# Binder edits against a phosphotyrosine protein phosphatase

The target was a phosphotyrosine protein phosphatase from a Verrucomicrobiota bacterium.

Target sequence: MRKVRDILKILFVCIKNASRSPMAEAMLKMSAKRGIQVCSAGIKPGKEVNEQAVKAMREIGCDLSGHKPRHISAFSNIKFDYVAKMDVPDLGDMVIAKWIADWDIPDPAQGGAAEYRKIRQMIVAKIQTELPRLLMQQRKKKRA

Starting minibinder: GLEELRRAFAEARAAGDLASFYPALFDEFGLLPDEDPTEEEFEETQARAERYYEVVAELEAELDRQ

Backbone model:
Amino acid sequence: MRKVRDILKILFVCIKNASRSPMAEAMLKMSAKRGIQVCSAGIKPGKEVNEQAVKAMREIGCDLSGHKPRHISAFSNIKFDYVAKMDVPDLGDMVIAKWIADWDIPDPAQGGAAEYRKIRQMIVAKIQTELPRLLMQQRKKKRA
Amino acid sequence: GLEELRRAFAEARAAGDLASFYPALFDEFGLLPDEDPTEEEFEETQARAERYYEVVAELEAELDRQ
Repeated sequence: MRKVRDILKILFVCIKNASRSPMAEAMLKMSAKRGIQVCSAGIKPGKEVNEQAVKAMREIGCDLSGHKPRHISAFSNIKFDYVAKMDVPDLGDMVIAKWIADWDIPDPAQGGAAEYRKIRQMIVAKIQTELPRLLMQQRKKKRA
Repeated sequence: GLEELRRAFAEARAAGDLASFYPALFDEFGLLPDEDPTEEEFEETQARAERYYEVVAELEAELDRQ
């Protein structure tokens, strides 16, 4: 029997929700298949996911081609445990979160395959090295 | 170890098979294990993960320059 409070809600936000934040969403889903509910959103969503982002993620076994960019307001009624901003301005009241962090992930923009792989690796590093410490601290706090 | 990681990555990249390499790496360092680790176990795993992902990033950058 699993308690609802054992599910951590995580949101990734970038400007367009067309490259960085959907890449992070997919990677986290691959890395933590249970106990996490993950979403991604944009401040000014693009029309579609970036083709270079789709290609870079396909190389590592993720199919991002079905992703539809979404405005952050789609998640205004969810209280997130953790929100990672990727080079976006202050979110203000656009999101409800226990913790908001700045991930210093630059916009790959019109870059080629190598630039998108570099961004992919920066996101992997944040997910695999910094995020677990924050989640572990939350688990300890719940026990106390 | 790290030498095995370097070889496995290079072989997977050359064969176009990173789809099997990355999921296995992610499973090794999963974010929320079924059992809570001790603080020592957690720190040890985090240190190893950090080294592994740094190496993978270097290898990708090097291969892209070739």

All structures and binding effects described here were computed rather than measured.

## L18M and A19F

As a result of L18M and A19F, predicted affinity decreased. In binder helix 2, L18 had grazed target E59 and I60, and A19 had formed a backbone hydrogen bond with E59. The variant could not be placed reliably, perhaps because phenylalanine crowded this close approach. The starting sequence remained the working design.

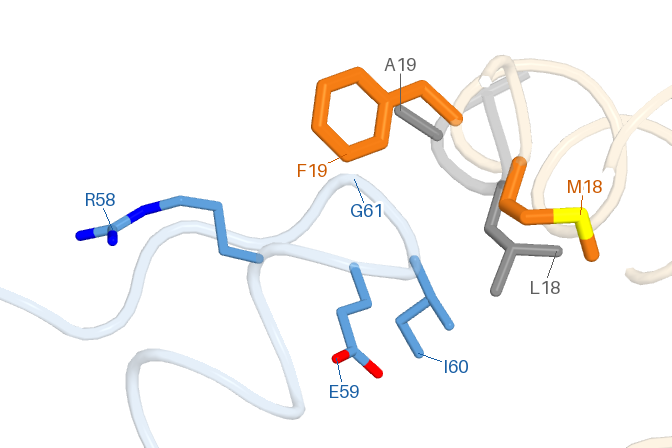
L18M and A19F near target E59 and I60, with old side chains gray, new ones orange and target residues blue. Dashes in these pictures mark polar contacts in a single prediction; some don't hold up in repeat predictions, and the text doesn't count them.

## A61D

Variant A61D behaved as an improved binder in the predictions and became the working design. Neither side chain at this helix 3 position touched the target consistently, so the contacts did not explain the gain.

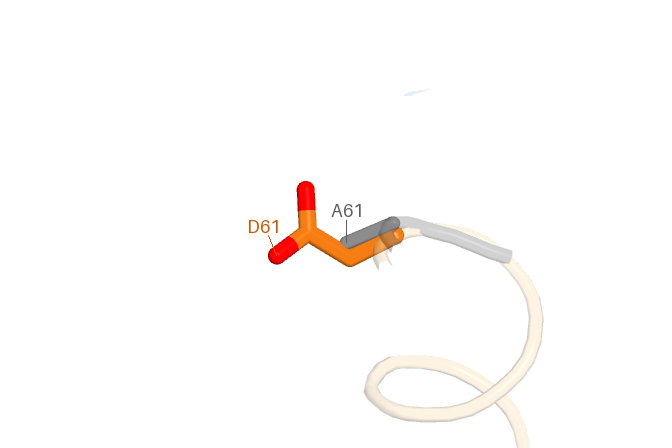
A61D, with no target residue near enough to be drawn.

## L32V and D36M

For the loop edits L32V and D36M, modelled binding moved downward, and both were discarded. Binder L32 had rested against target L135, whereas the shorter valine only brushed K33. Methionine lay against target M136 and R139 but gave up the aspartate's salt bridges to R139 and R143. Either loss could have been responsible.

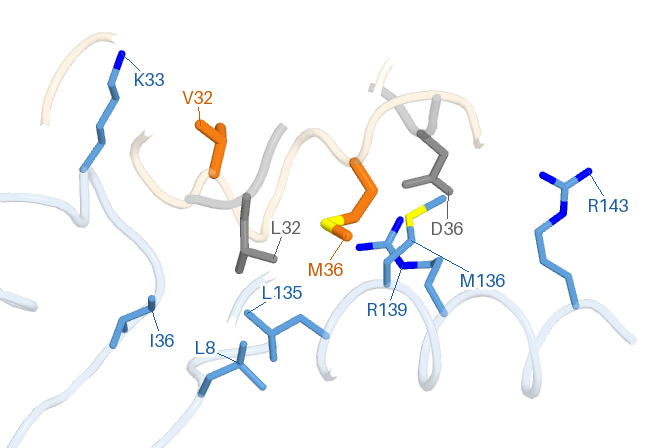
L32V and D36M among target K33, L135, M136, R139 and R143.

## P23R and A49K

With P23R and A49K, computed affinity increased, and both entered the working design. In helix 2, arginine loosened the proline's contact with target M30. In helix 3, lysine reached where alanine scarcely could, lying along target Q128 and hydrogen bonding to its backbone. That bond offered a plausible explanation, although neither edit was tested alone.

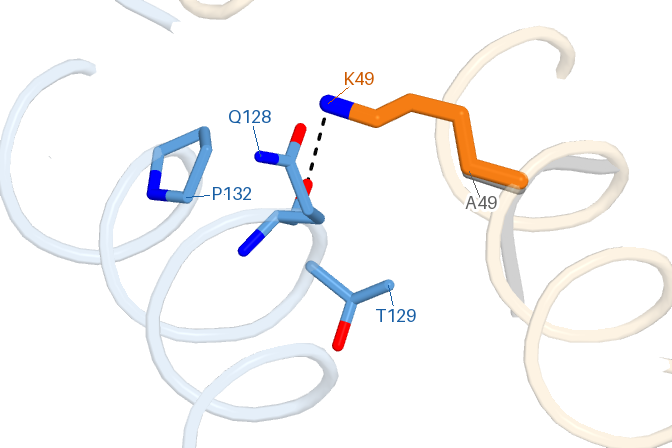
A49K beside target Q128, T129 and P132.

## G30R and L32I

The variant carrying G30R and L32I was predicted to be a poorer binder and was set aside. In the binder loop, a faint glycine contact with target Q128 gave way to a faint arginine contact with S31. Isoleucine touched target I36 in place of the leucine's P132, L135 and M136, suggesting a poorer fit to that nonpolar patch.

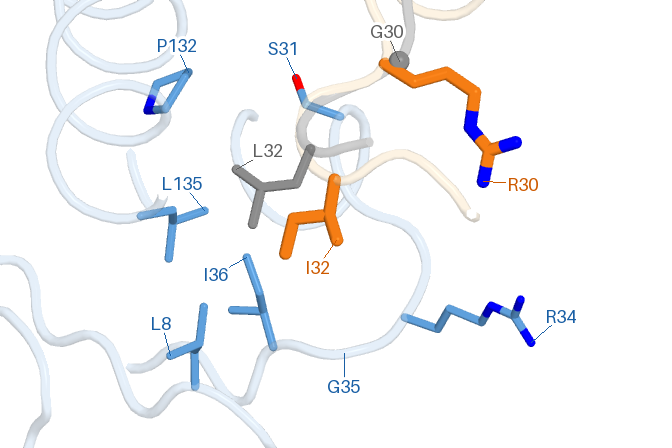
G30R and L32I near target S31, I36, P132 and L135.

## L32I and A57V

Predicted binding fell sharply with L32I and A57V, and neither was kept. Isoleucine met target I36 and L135 but lost P132 and M136. At position 57 in helix 3, valine merely skimmed target Q121, as alanine had.

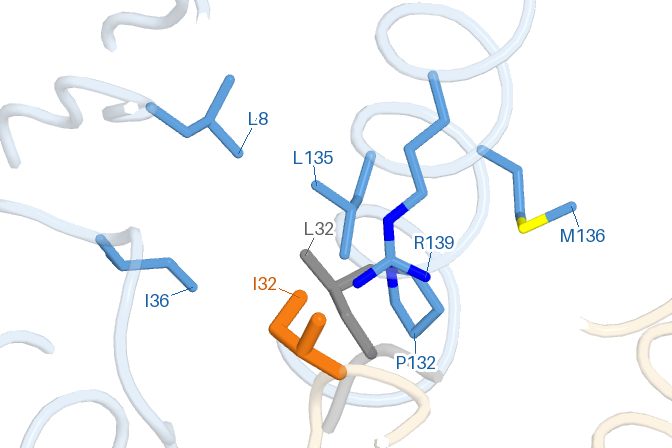
L32I among target I36, P132, L135 and M136.

## P33A and L63Q

P33A and L63Q greatly decreased modelled affinity and were dropped. Binder P33 had lain against target M136, while L63 in helix 3 had no lasting target contact. No dependable bound structure emerged. Removing proline may have loosened the loop, but the two edits' effects could not be separated.

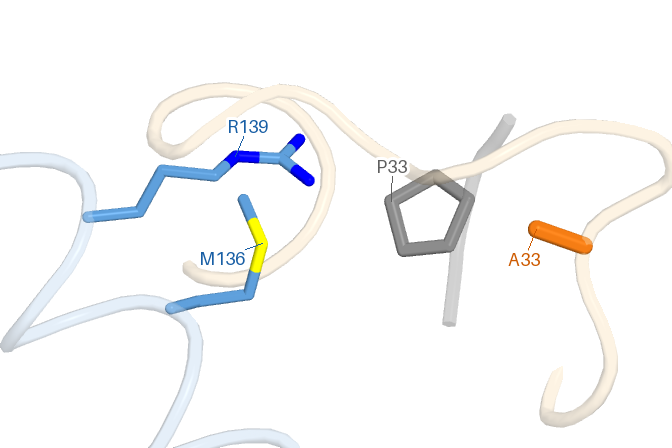
P33A near target M136 and R139, with the variant overlaid on the earlier design's pose.

## P33A and Y53R

The P33A, Y53R variant behaved as a severely compromised binder in the calculations and was rejected. Alanine exchanged the proline's contact with target M136 for a backbone hydrogen bond to R139. In helix 3, the Y53 ring had covered target V124 and Q128, whereas arginine met V124 and A125. Binder A19 and Y22 also lost their hydrogen bonds to target E59 and Q121.

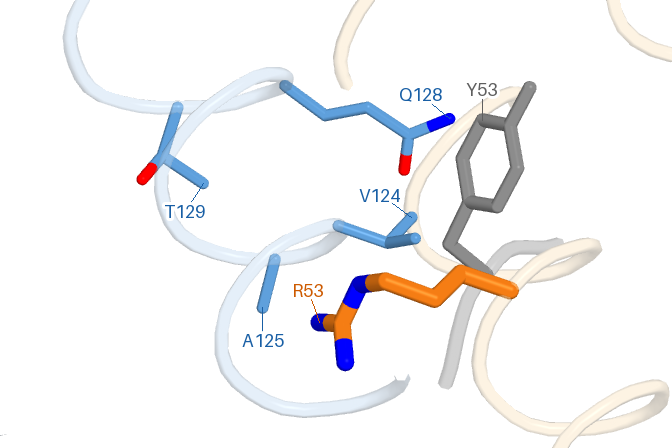
Y53R beside target V124, A125 and Q128.

## A57V

For A57V alone, the predicted direction was downward, and alanine was retained. Both residues only grazed target Q121, so the contacts gave no explanation. Valine's weaker preference for helices may have mattered.

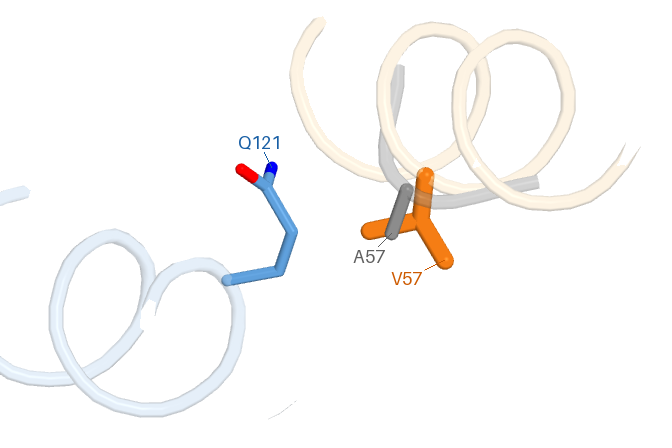
A57V beside target Q121.

## P33L and E50D

Following P33L and E50D, computed affinity decreased, leaving the working design unchanged. Leucine formed a backbone hydrogen bond to target R139 but lacked the proline's contact with M136. In helix 3, aspartate preserved the salt bridge to target R133 while losing the longer glutamate's contact with T129. Binder L31 and L32 also lost some packing, consistent with a disturbed loop.

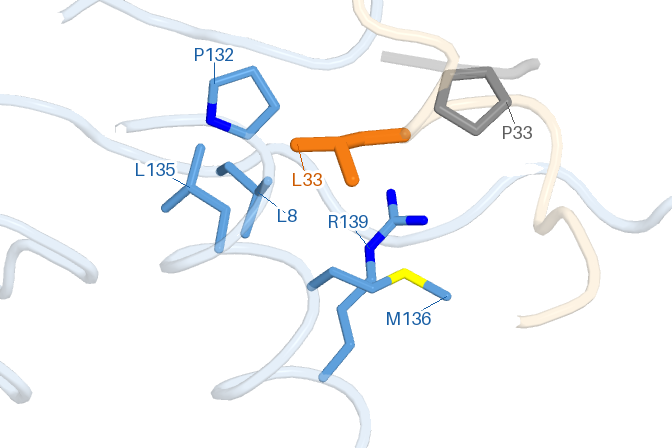
P33L near target M136 and R139, with the old binder overlaid on the new pose.

## D17N and P33E

The D17N, P33E variant was modelled as a much weaker binder and was discarded. Binder D17, in a loop, had made no regular target contact, whereas P33 had touched target M136. The variant's placement was uncertain. Every replacement of P33 had accompanied a loss, though always alongside another edit.

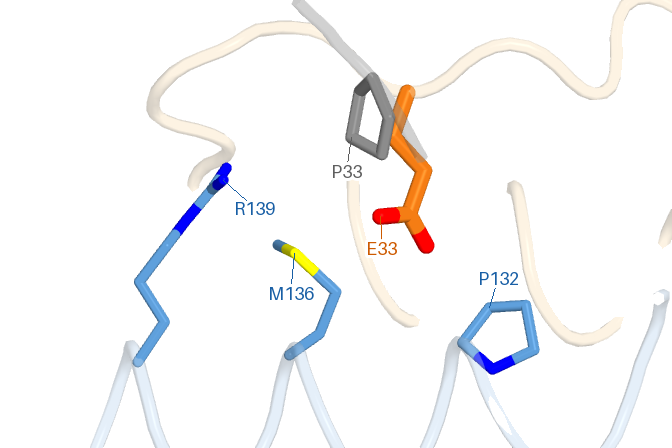
P33E near target P132, M136 and R139, with the variant overlaid on the earlier design's pose.

## F26Q and Q46W

Expected binding declined with F26Q and Q46W, so neither was adopted. In helix 2, phenylalanine had pressed against target M30 and Q128, which glutamine hardly reached. In helix 3, tryptophan spread over target T129, P132 and R133 but sacrificed the hydrogen bond from Q46 to the T129 backbone. The added bulk apparently did not compensate for these losses.

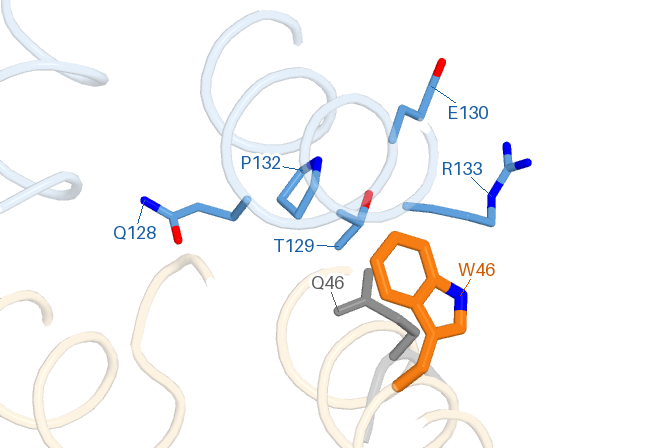
Q46W beside target T129, P132 and R133.

## E60K and D61S

As a result of E60K and D61S in helix 3, predicted affinity dropped steeply, and both were rejected. Binder E60 had formed a salt bridge with target R120 and leaned on Q121, while D61 lightly touched K118. No reliable complex was obtained. Removing two acids and adding a lysine probably clashed with this basic surface.

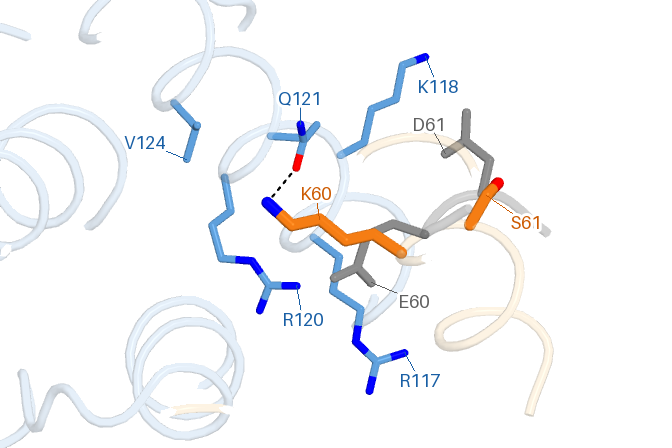
E60K and D61S facing target R117, K118, R120 and Q121.

## A14K and G30R

The A14K, G30R variant behaved as a stronger binder in the predictions and became the working design. Position 14 in helix 1 had no stable target contact before or after. Whereas glycine had skimmed target Q128, arginine lay against K33 despite their like charges. Binder L31 gained contact with target M27 and a backbone hydrogen bond to S31. This resettling of the loop may have helped, but neither edit could be credited individually.

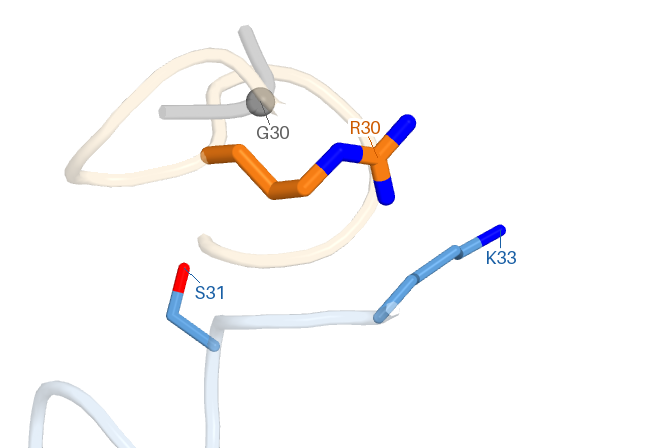
G30R beside target S31 and K33.

## Q46M and Y53R

Modelled binding moved far downward with Q46M and Y53R, and neither was carried forward. Methionine touched target P132 and R133 but lost the glutamine's backbone hydrogen bond, which by then went to Q128. Arginine again traded the tyrosine's contact with target Q128 for A125. The binder shifted, and its Y22 lost the hydrogen bond to target Q121.

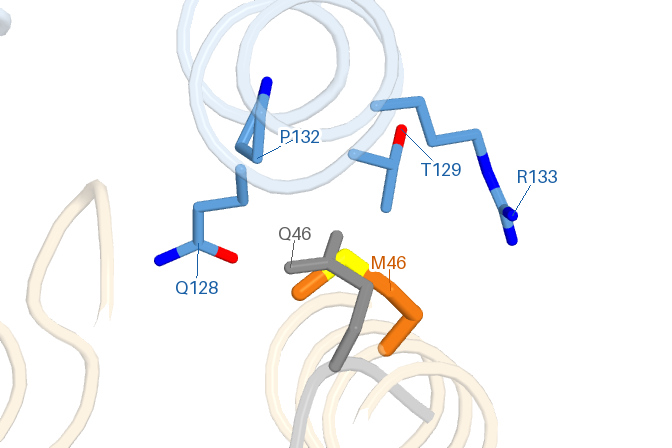
Q46M near target Q128, P132 and R133.

## L32I

L32I alone greatly decreased predicted affinity, so leucine stayed. Of the leucine's target partners, I36, L131, P132 and L135, isoleucine retained only I36. Binder L31 also lost its hydrogen bond to target S31. Because the two side chains are isomers, shape was the likely cause: branching next to the backbone, as in valine too, seemed to suit this site poorly.

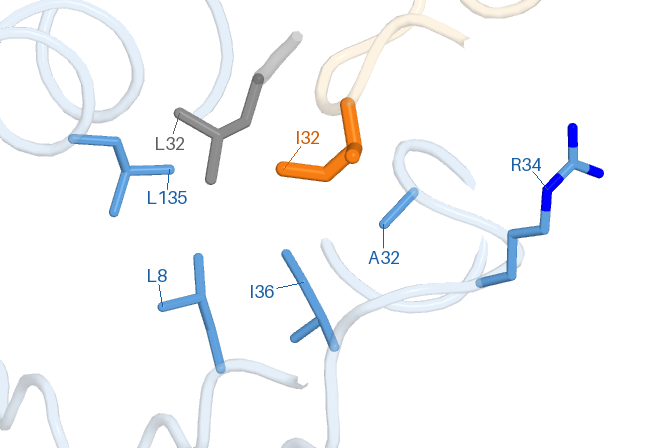
L32I near target I36 and L135, with the old binder overlaid on the new pose.

## Q46M

Variant Q46M was computed to be a compromised binder and was not kept. Methionine lay against target T129, P132 and R133 without replacing the hydrogen bond to the Q128 backbone, suggesting that this polar link mattered more than extra packing. The loss was smaller than with Y53R included, implying that the tyrosine also contributed.

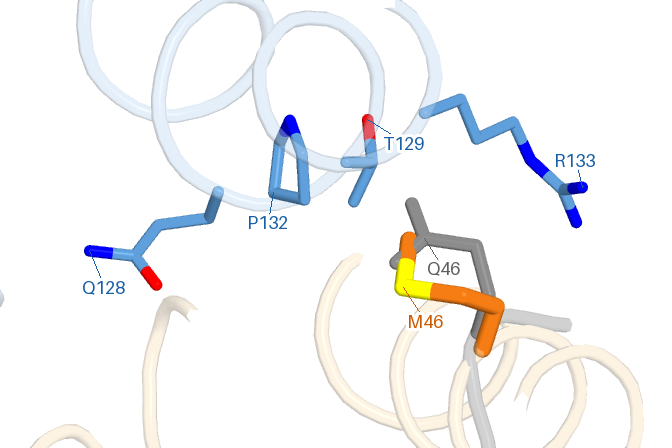
Q46M beside target Q128, T129, P132 and R133.

## The resulting design

The best design carried A14K, P23R, G30R, A49K and A61D. It was predicted to bind far better than the starting sequence, with a confidently modelled interface.

Final sequence: GLEELRRAFAEARKAGDLASFYRALFDEFRLLPDEDPTEEEFEETQARKERYYEVVAELEDELDRQ

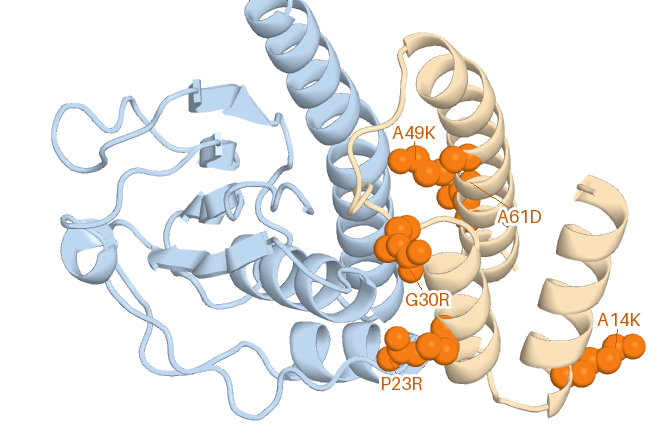
The final complex, with the target pale blue, the binder pale orange and side chains differing from the start shown as orange spheres.

## What the target wants from a binder

The predictions favored a nonpolar center. Binder F26 covered target M30 and S31, L31 lay among M27, L28 and I127, and F42 met P132 and M136. The clearest preference was for leucine at binder position 32, against target I36, L131, P132 and L135. Tyrosine was favored at 53, over target V124 and Q128. L31 and F42 were never varied, so their roles rested on contacts alone.

Around this center, the models favored hydrogen bond donors: binder Q46 and K49 to the target Q128 backbone, and Y22 to Q121. Binder A19 bonded backbone to backbone with target E59. Acids matched the basic rim, with binder D36 pairing with target R5 and R139, E39 with K140, E50 with R133, E60 with R120 and D64 with R117.

The predictions argued most directly against isoleucine at binder position 32, methionine at 46 and valine at 57. Evidence from paired edits also discouraged enlarging A19, replacing P33, removing the rings of F26 or Y53, and neutralizing or reversing the acids at 36 and 60.